# A helical minibinder against a rosid LOB domain protein

## The starting design and its site

The starting design is an 89-residue minibinder that lays its second helix across a largely helical face of a LOB domain-containing protein from rosids, with its third helix alongside.

Target: MGGNSPCASCKLLRRRCAKDCTFAPYFPSHEPQKFAIVHKVFGASNVSKMLQELPIHQRADAVSSLVYEANARLLKQKYFASKCKMNK

Starting design: KKKSFKKLRKIAKKLRKLLKKAEGSIYSILVEAFLDRVEDILSEEINIDEAIRLLKSAITLMKKAFKKGGIDVKDAKELLKEVEEIKSQ

Predicted structure:
Amino acid sequence: MGGNSPCASCKLLRRRCAKDCTFAPYFPSHEPQKFAIVHKVFGASNVSKMLQELPIHQRADAVSSLVYEANARLLKQKYFASKCKMNK
Amino acid sequence: KKKSFKKLRKIAKKLRKLLKKAEGSIYSILVEAFLDRVEDILSEEINIDEAIRLLKSAITLMKKAFKKGGIDVKDAKELLKEVEEIKSQ
């Protein structure tokens, strides 16, 4: 049953997913929110540059840390907005 | 151990100050992401081994950023030695 799906990154960016896609190993198509959050916070071109500057064995830790940081930054945005409304 | 977490917090603080020298490099974004995760782990005093691993990675990345920017890596090398002396088990 052939079906080559683009990785979550290429699907969101609406581009063809090449065999050597930088994102494919770390952003599988069944986890679309994973790429969406790092894309929203950092931008796809910045994430690509960061990964390409790293040896392959460090890229998984980099991705998990960027996902963690993106979640933390979005949580801070919600917390700050809530705090401003409460203080009002 | 509580003493090891305290030492790691001091190292993370020093690393964050050193990060200011590399501000604007693409490595600084990634080092900051590692550092924020390390600081969360250290504040909850859980999984010291993960904190040590991520802190070593962050310092190593900062060394690369300093070398690429022509900045002396001596302080970053000293921080890496401090982390390596902390018992992980």

On binder helix 2, Ile26, Ile29 and Leu30 cover a hydrophobic patch formed by target Phe42, Met50, Leu54 and Leu66. Later turns meet the more polar surface around target Ser65, Tyr68 and Glu69. Helix 3 adds salt bridges to target Glu53 and Asp61. Nothing here is measured in the lab: the structures are computed, and each effect is called from the predicted interface.

## Helix 2 and the target's polar surface

The first design carries R37M. Binder Arg37 hydrogen-bonds to target Ser64 and rests against Tyr68. Relative to the starting design, the swap weakens the predicted interaction. The model cannot place this binder with confidence, perhaps because methionine offers the serine no good hydrogen-bonding partner.

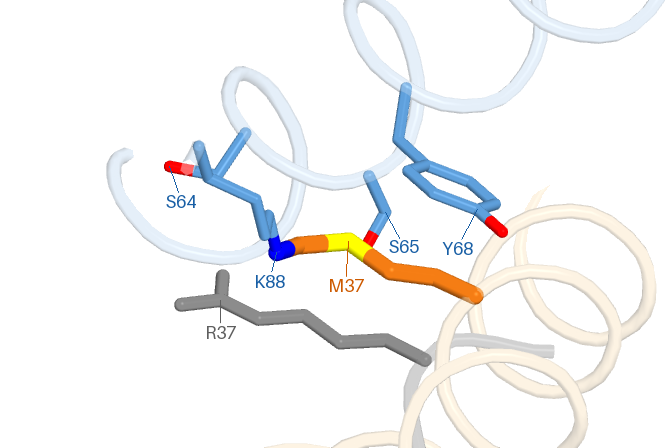
R37M, with the old side chain in gray, the new one in orange, and target Ser64, Ser65, Tyr68 and Lys88 in blue. Dashes in these pictures mark polar contacts in a single prediction; the text goes by what most predictions agree on, which may be fewer bonds.

E32K reverses the charge of binder Glu32, which pairs with target Arg73 but lies near the like-charged Glu69. This variant's predicted binding is on par with the starting design's. Lys32 pairs with Glu69 and lies near Arg73, so one attraction and one repulsion apparently replace another such pair.

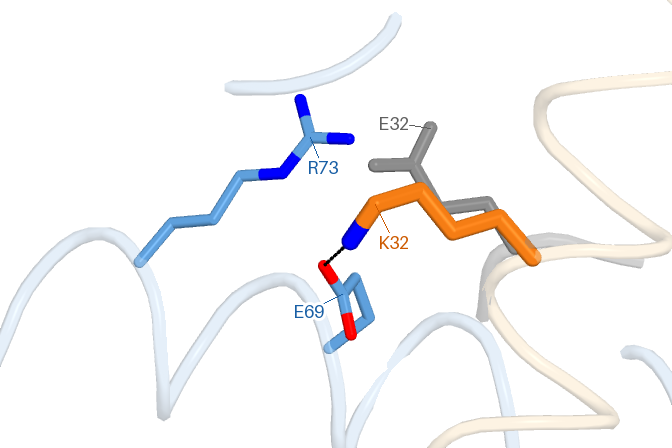
E32K beside target Glu69 and Arg73.

A33I enlarges binder Ala33, which sits against target Ser65, Leu66 and Glu69. Introducing it is predicted to lower binding. No reliable pose emerges, which suggests that the helices approach too closely here for a branched side chain.

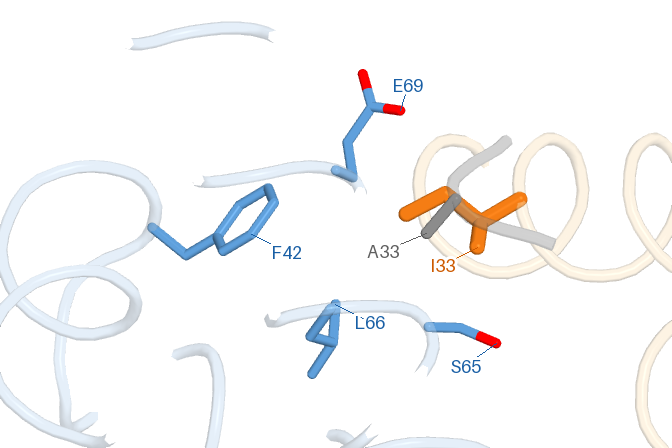
A33I with target Phe42, Ser65, Leu66 and Glu69.

## Contacts around target Glu53, Ser65 and Tyr68

K68R changes binder Lys68, the helix 3 partner of target Glu53. Relative to the starting design, the modelled interaction is neither stronger nor weaker. Arg68 forms the same salt bridge, so either positive side chain seems to serve.

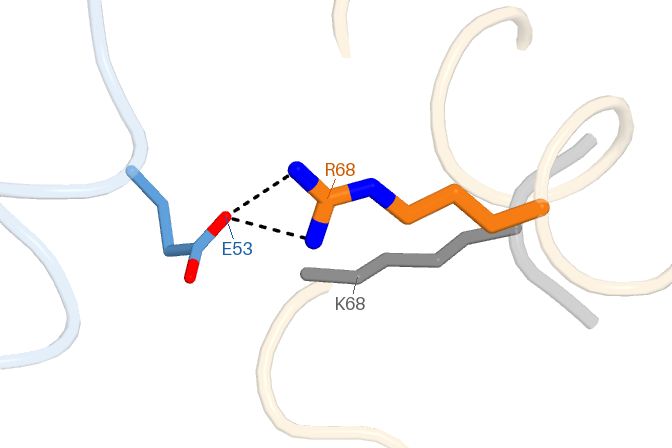
K68R next to target Glu53.

F34T removes the ring of binder Phe34, which lies over target Asp61, Ala62 and Ser65. Predicted binding is about level with the starting design's. Thr34 only grazes Ser65, and two other contacts disappear: binder Leu30 with target Leu54, and binder Arg37 with target Ser64. The contacts do not explain why this costs so little.

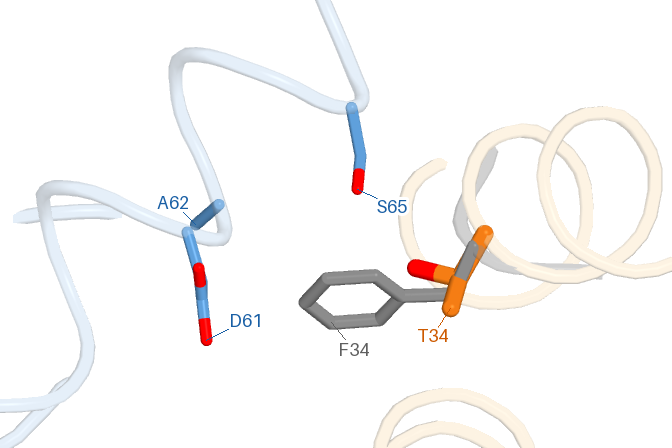
F34T with target Asp61, Ala62 and Ser65.

D40F replaces binder Asp40, which hydrogen-bonds to target Tyr68. The swap is predicted to raise binding. Phe40 packs against the tyrosine, and burying ring surface is plausibly worth more than a hydrogen bond that competes with water. This becomes the best design so far, and D40F is carried forward.

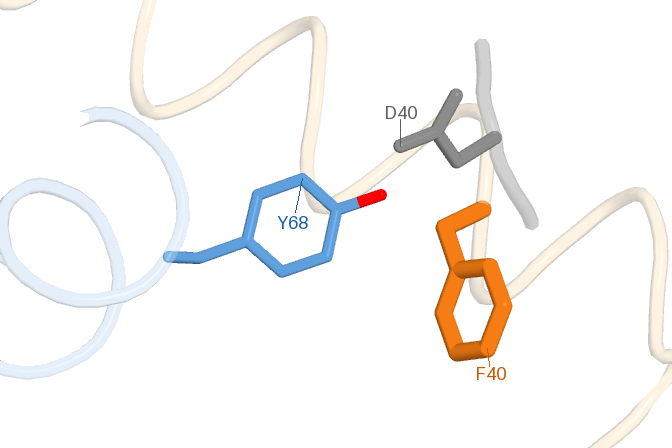
D40F beside target Tyr68.

## The surface from target Asp61 to Glu69

A33K puts a long, charged side chain where binder Ala33 meets target Ser65, Leu66 and Glu69. Relative to the best design so far, the predicted interaction is far weaker. The binding mode becomes uncertain. Although lysine could in principle pair with Glu69, it probably lacks room, as isoleucine seems to.

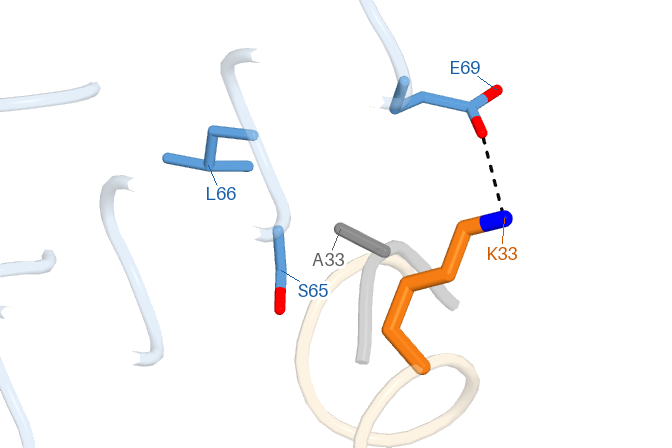
A33K with target Ser65, Leu66 and Glu69.

R53I changes binder Arg53, which forms a salt bridge with target Asp61. This variant's computed binding falls far below that of the best design so far. The model finds no dependable placement, and the likely cause is that isoleucine cannot answer the aspartate's charge.

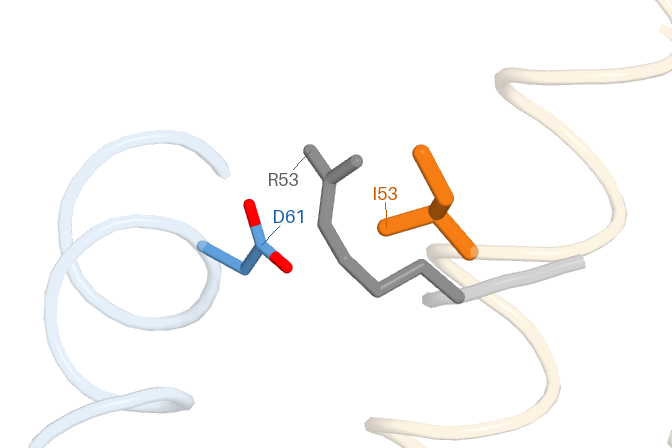
R53I near target Asp61.

F34L puts a smaller hydrophobic side chain in place of binder Phe34, which covers target Asp61, Ala62 and Ser65. Introducing it lowers predicted binding. Leu34 reaches only Ser65. Lost coverage alone is a poor explanation, since threonine covers less and is tolerated, albeit in the design without Phe40.

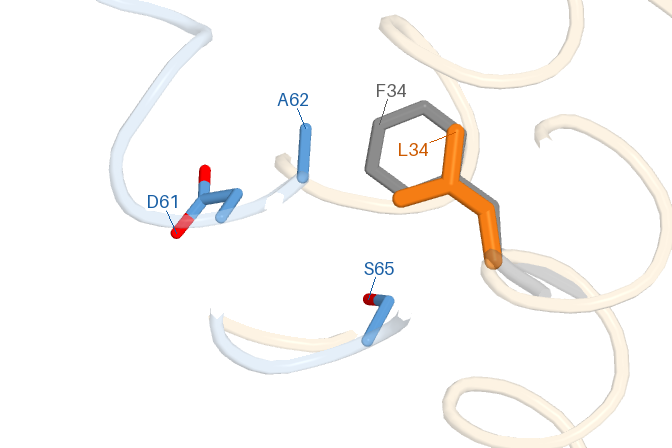
F34L with target Asp61, Ala62 and Ser65.

R53Q substitutes a neutral polar residue for binder Arg53, the partner of target Asp61. Relative to the best design so far, the modelled interaction is weaker. Gln53 makes no lasting contact with the target, suggesting that polarity cannot stand in for arginine's charge and reach.

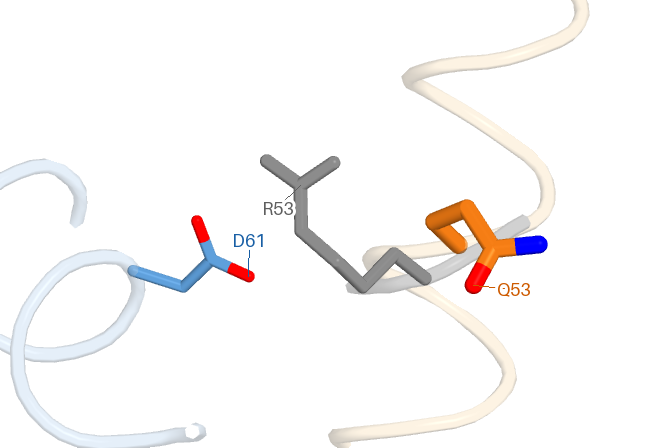
R53Q near target Asp61.

R37Q alters binder Arg37, which now hydrogen-bonds to target Ser64 and leans on Ser65. This variant's predicted binding matches that of the best design so far. Gln37 hydrogen-bonds to both the side chain and backbone of Ser65, and packs against Ser65 and Tyr68. A positive charge therefore seems dispensable here.

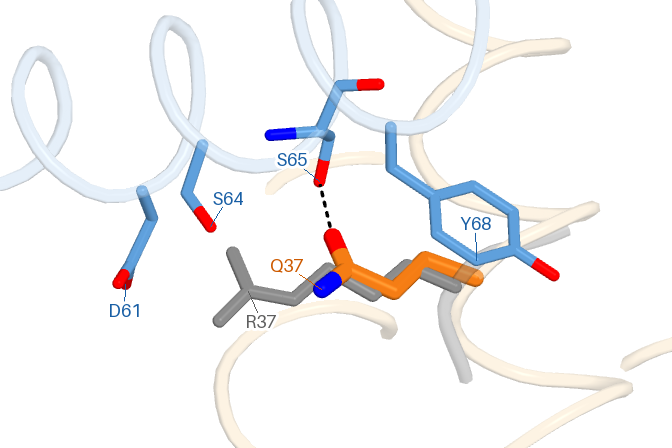
R37Q with target Asp61, Ser64, Ser65 and Tyr68.

R37S greatly shortens the same binder arginine beside target Ser64 and Ser65. Introducing it is expected to lower binding sharply. No trustworthy pose results. Serine can hydrogen-bond but is probably too short to do so here, which, with methionine and glutamine, points to a need for both reach and polarity.

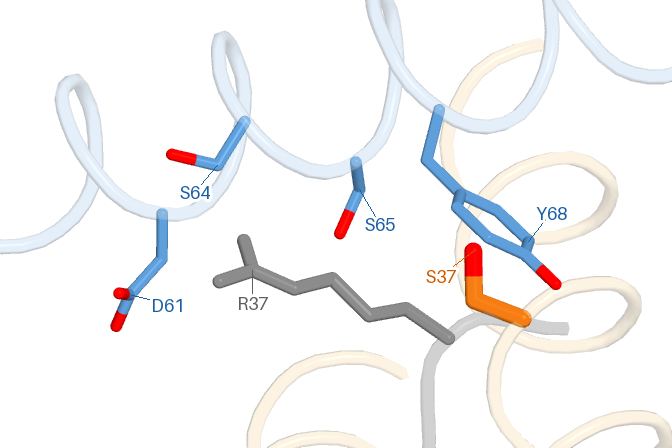
R37S with target Asp61, Ser64, Ser65 and Tyr68.

R53L puts leucine in place of binder Arg53, opposite target Asp61. Relative to the best design so far, it weakens the predicted interaction. The binder shifts, and the backbone of Leu53 hydrogen-bonds to target Gln58. Binder Tyr27 leaves target Glu53 for Met50, while binder Ile26 loses target Lys49. The salt bridge may help hold the whole binder in register.

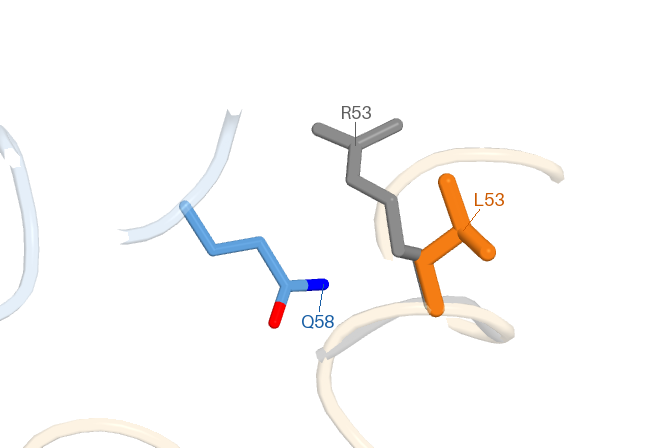
R53L near target Gln58, with the old binder laid onto the new pose.

## Target Tyr68 and the helix 3 flank

R37H/K68R changes binder Arg37, which touches target Ser64 and Ser65, and binder Lys68, which has no steady contact in the current model. This variant's predicted binding is stronger than that of the best design so far. His37 packs against target Ser64, Ser65 and Tyr68 and hydrogen-bonds to Ser65, while Arg68 stays unengaged. A polar ring plausibly suits this mixed surface, but R37H is not tried alone, so the gain belongs to the pair. Both swaps are carried forward.

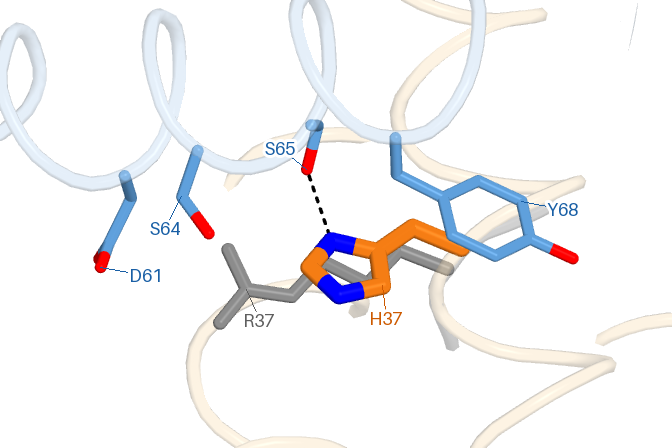
R37H with target Asp61, Ser64, Ser65 and Tyr68.

F40L/R53N changes binder Phe40, which lies against target Tyr68, and binder Arg53, which packs and pairs with target Asp61. Introducing the two lowers predicted binding steeply. Leu40 merely brushes the tyrosine, and Asn53 holds no stable contact. Losing the arginine fits the other results at that position, but the two effects cannot be separated.

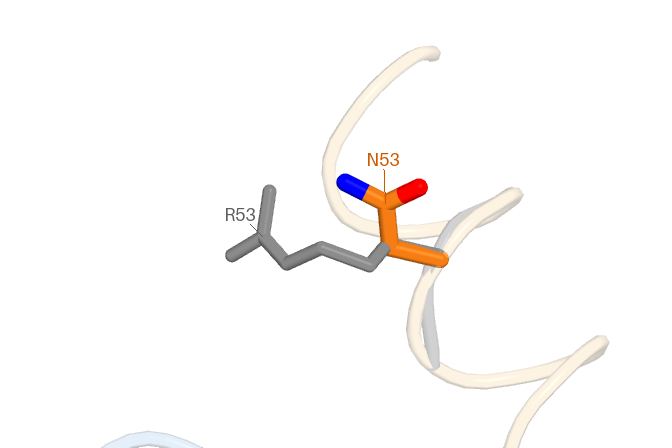
R53N, with the old binder laid onto the new pose and no target residue close enough to be drawn.

L54I changes the branching of binder Leu54, which rests on target Asp61. Relative to the best design so far, the modelled interaction is neither stronger nor weaker. Ile54 keeps that contact, so the two shapes appear interchangeable. Binder Lys64 and Arg68 gain salt bridges to target Glu53 without evident benefit, and the swap is not kept.

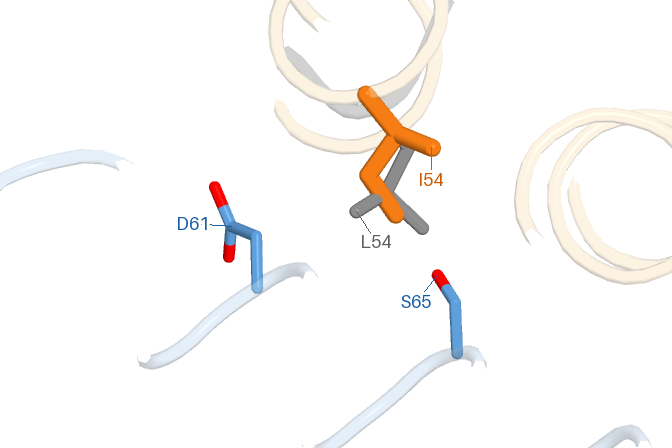
L54I with target Asp61 and Ser65.

## The start of helix 2 and the middle of helix 3

Y27A removes the ring of binder Tyr27, which packs against target Glu53 and hydrogen-bonds to it. This variant's computed binding exceeds that of the best design so far. Ala27 has no steady target contact. Binder Arg68 now pairs with Glu53, while binder Glu32 loses its bridge to target Arg73. Removing the ring may ease access to Glu53, though similar bridges bring no gain with L54I, so the cause is uncertain. Y27A is carried forward.

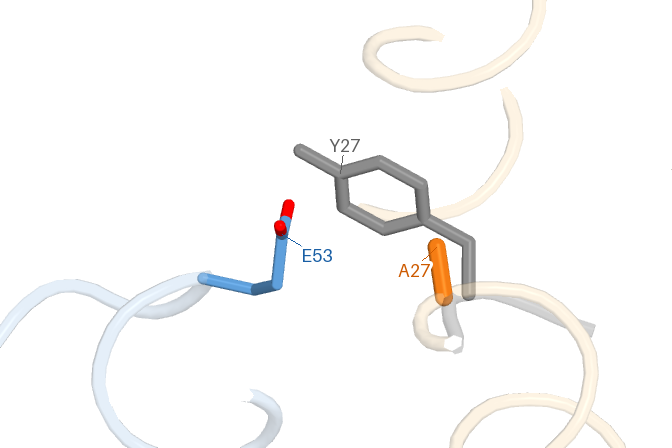
Y27A near target Glu53.

I26P replaces binder Ile26, which packs against target Asn46, Lys49 and Met50. Introducing it is predicted to lower binding. Pro26 makes only slight contact with Met50. Lost packing is the likely reason, and proline may also constrain the backbone near the start of the helix.

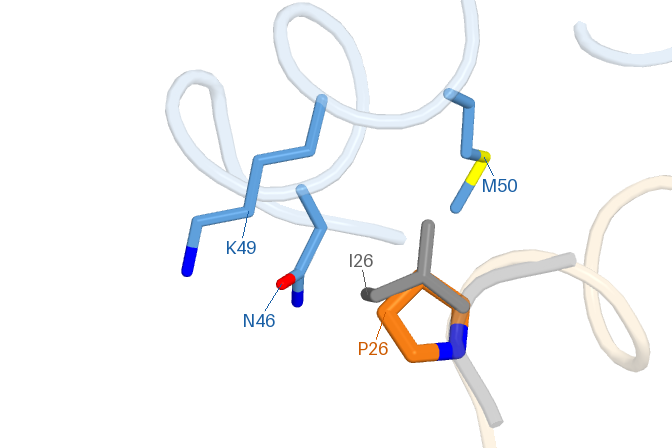
I26P with target Asn46, Lys49 and Met50.

L54I is tried again with Ala27 present, and binder Leu54 still rests on target Asp61. Relative to the best design so far, the predicted interaction is essentially unchanged. Ile54 again touches Asp61, while binder Phe34 loses its contact there, apparently at little cost. Leu54 stays.

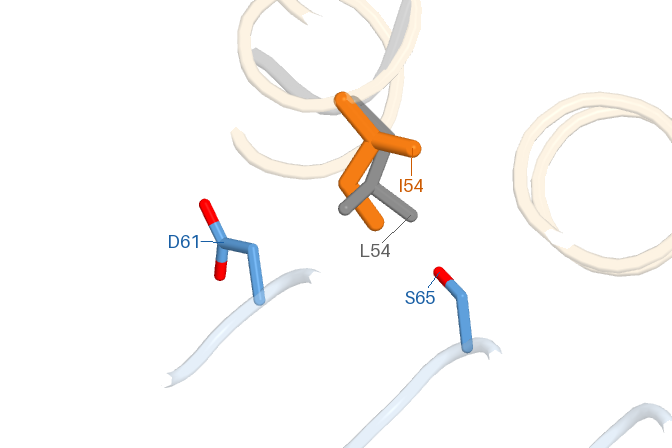
L54I in the Ala27 design, with target Asp61 and Ser65.

## What this target wants from a binder

The best design overall carries Y27A/R37H/D40F/K68R. Its interface is modelled with confidence, and its predicted binding is far stronger than the starting design's.

Final design: KKKSFKKLRKIAKKLRKLLKKAEGSIASILVEAFLDHVEFILSEEINIDEAIRLLKSAITLMKKAFKRGGIDVKDAKELLKEVEEIKSQ

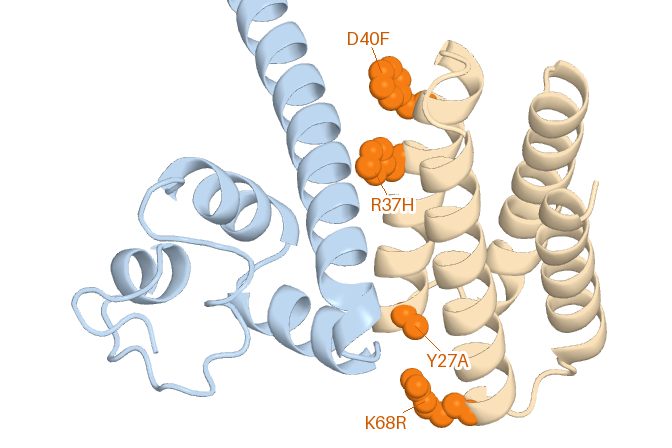
The final complex, with the target in pale blue, the binder in pale orange and the side chains that differ from the start as orange spheres.

The predictions favor a closely seated helix 2. Binder Ile26, Ile29 and Leu30 cover the hydrophobic patch around target Met50, although only Ile26 is probed. Binder position 33 does best as a small alanine against target Leu66. Position 37 suits a polar side chain that reaches target Ser64 or Ser65, such as arginine, glutamine or the histidine that arrives with Arg68. Position 40 favors an aromatic ring against target Tyr68.

On helix 3, the predictions consistently favor binder Arg53 opposite target Asp61. Near target Glu53, binder position 68 accepts lysine or arginine, and with Arg68 present, position 27 does better as alanine than as tyrosine. Binder position 32 tolerates either charge, and position 54 takes leucine or isoleucine.

The binder swaps to avoid, on these predictions, are bulk at 33, serine or methionine at 37, proline at 26, leucine at 34, and neutral replacements for Arg53.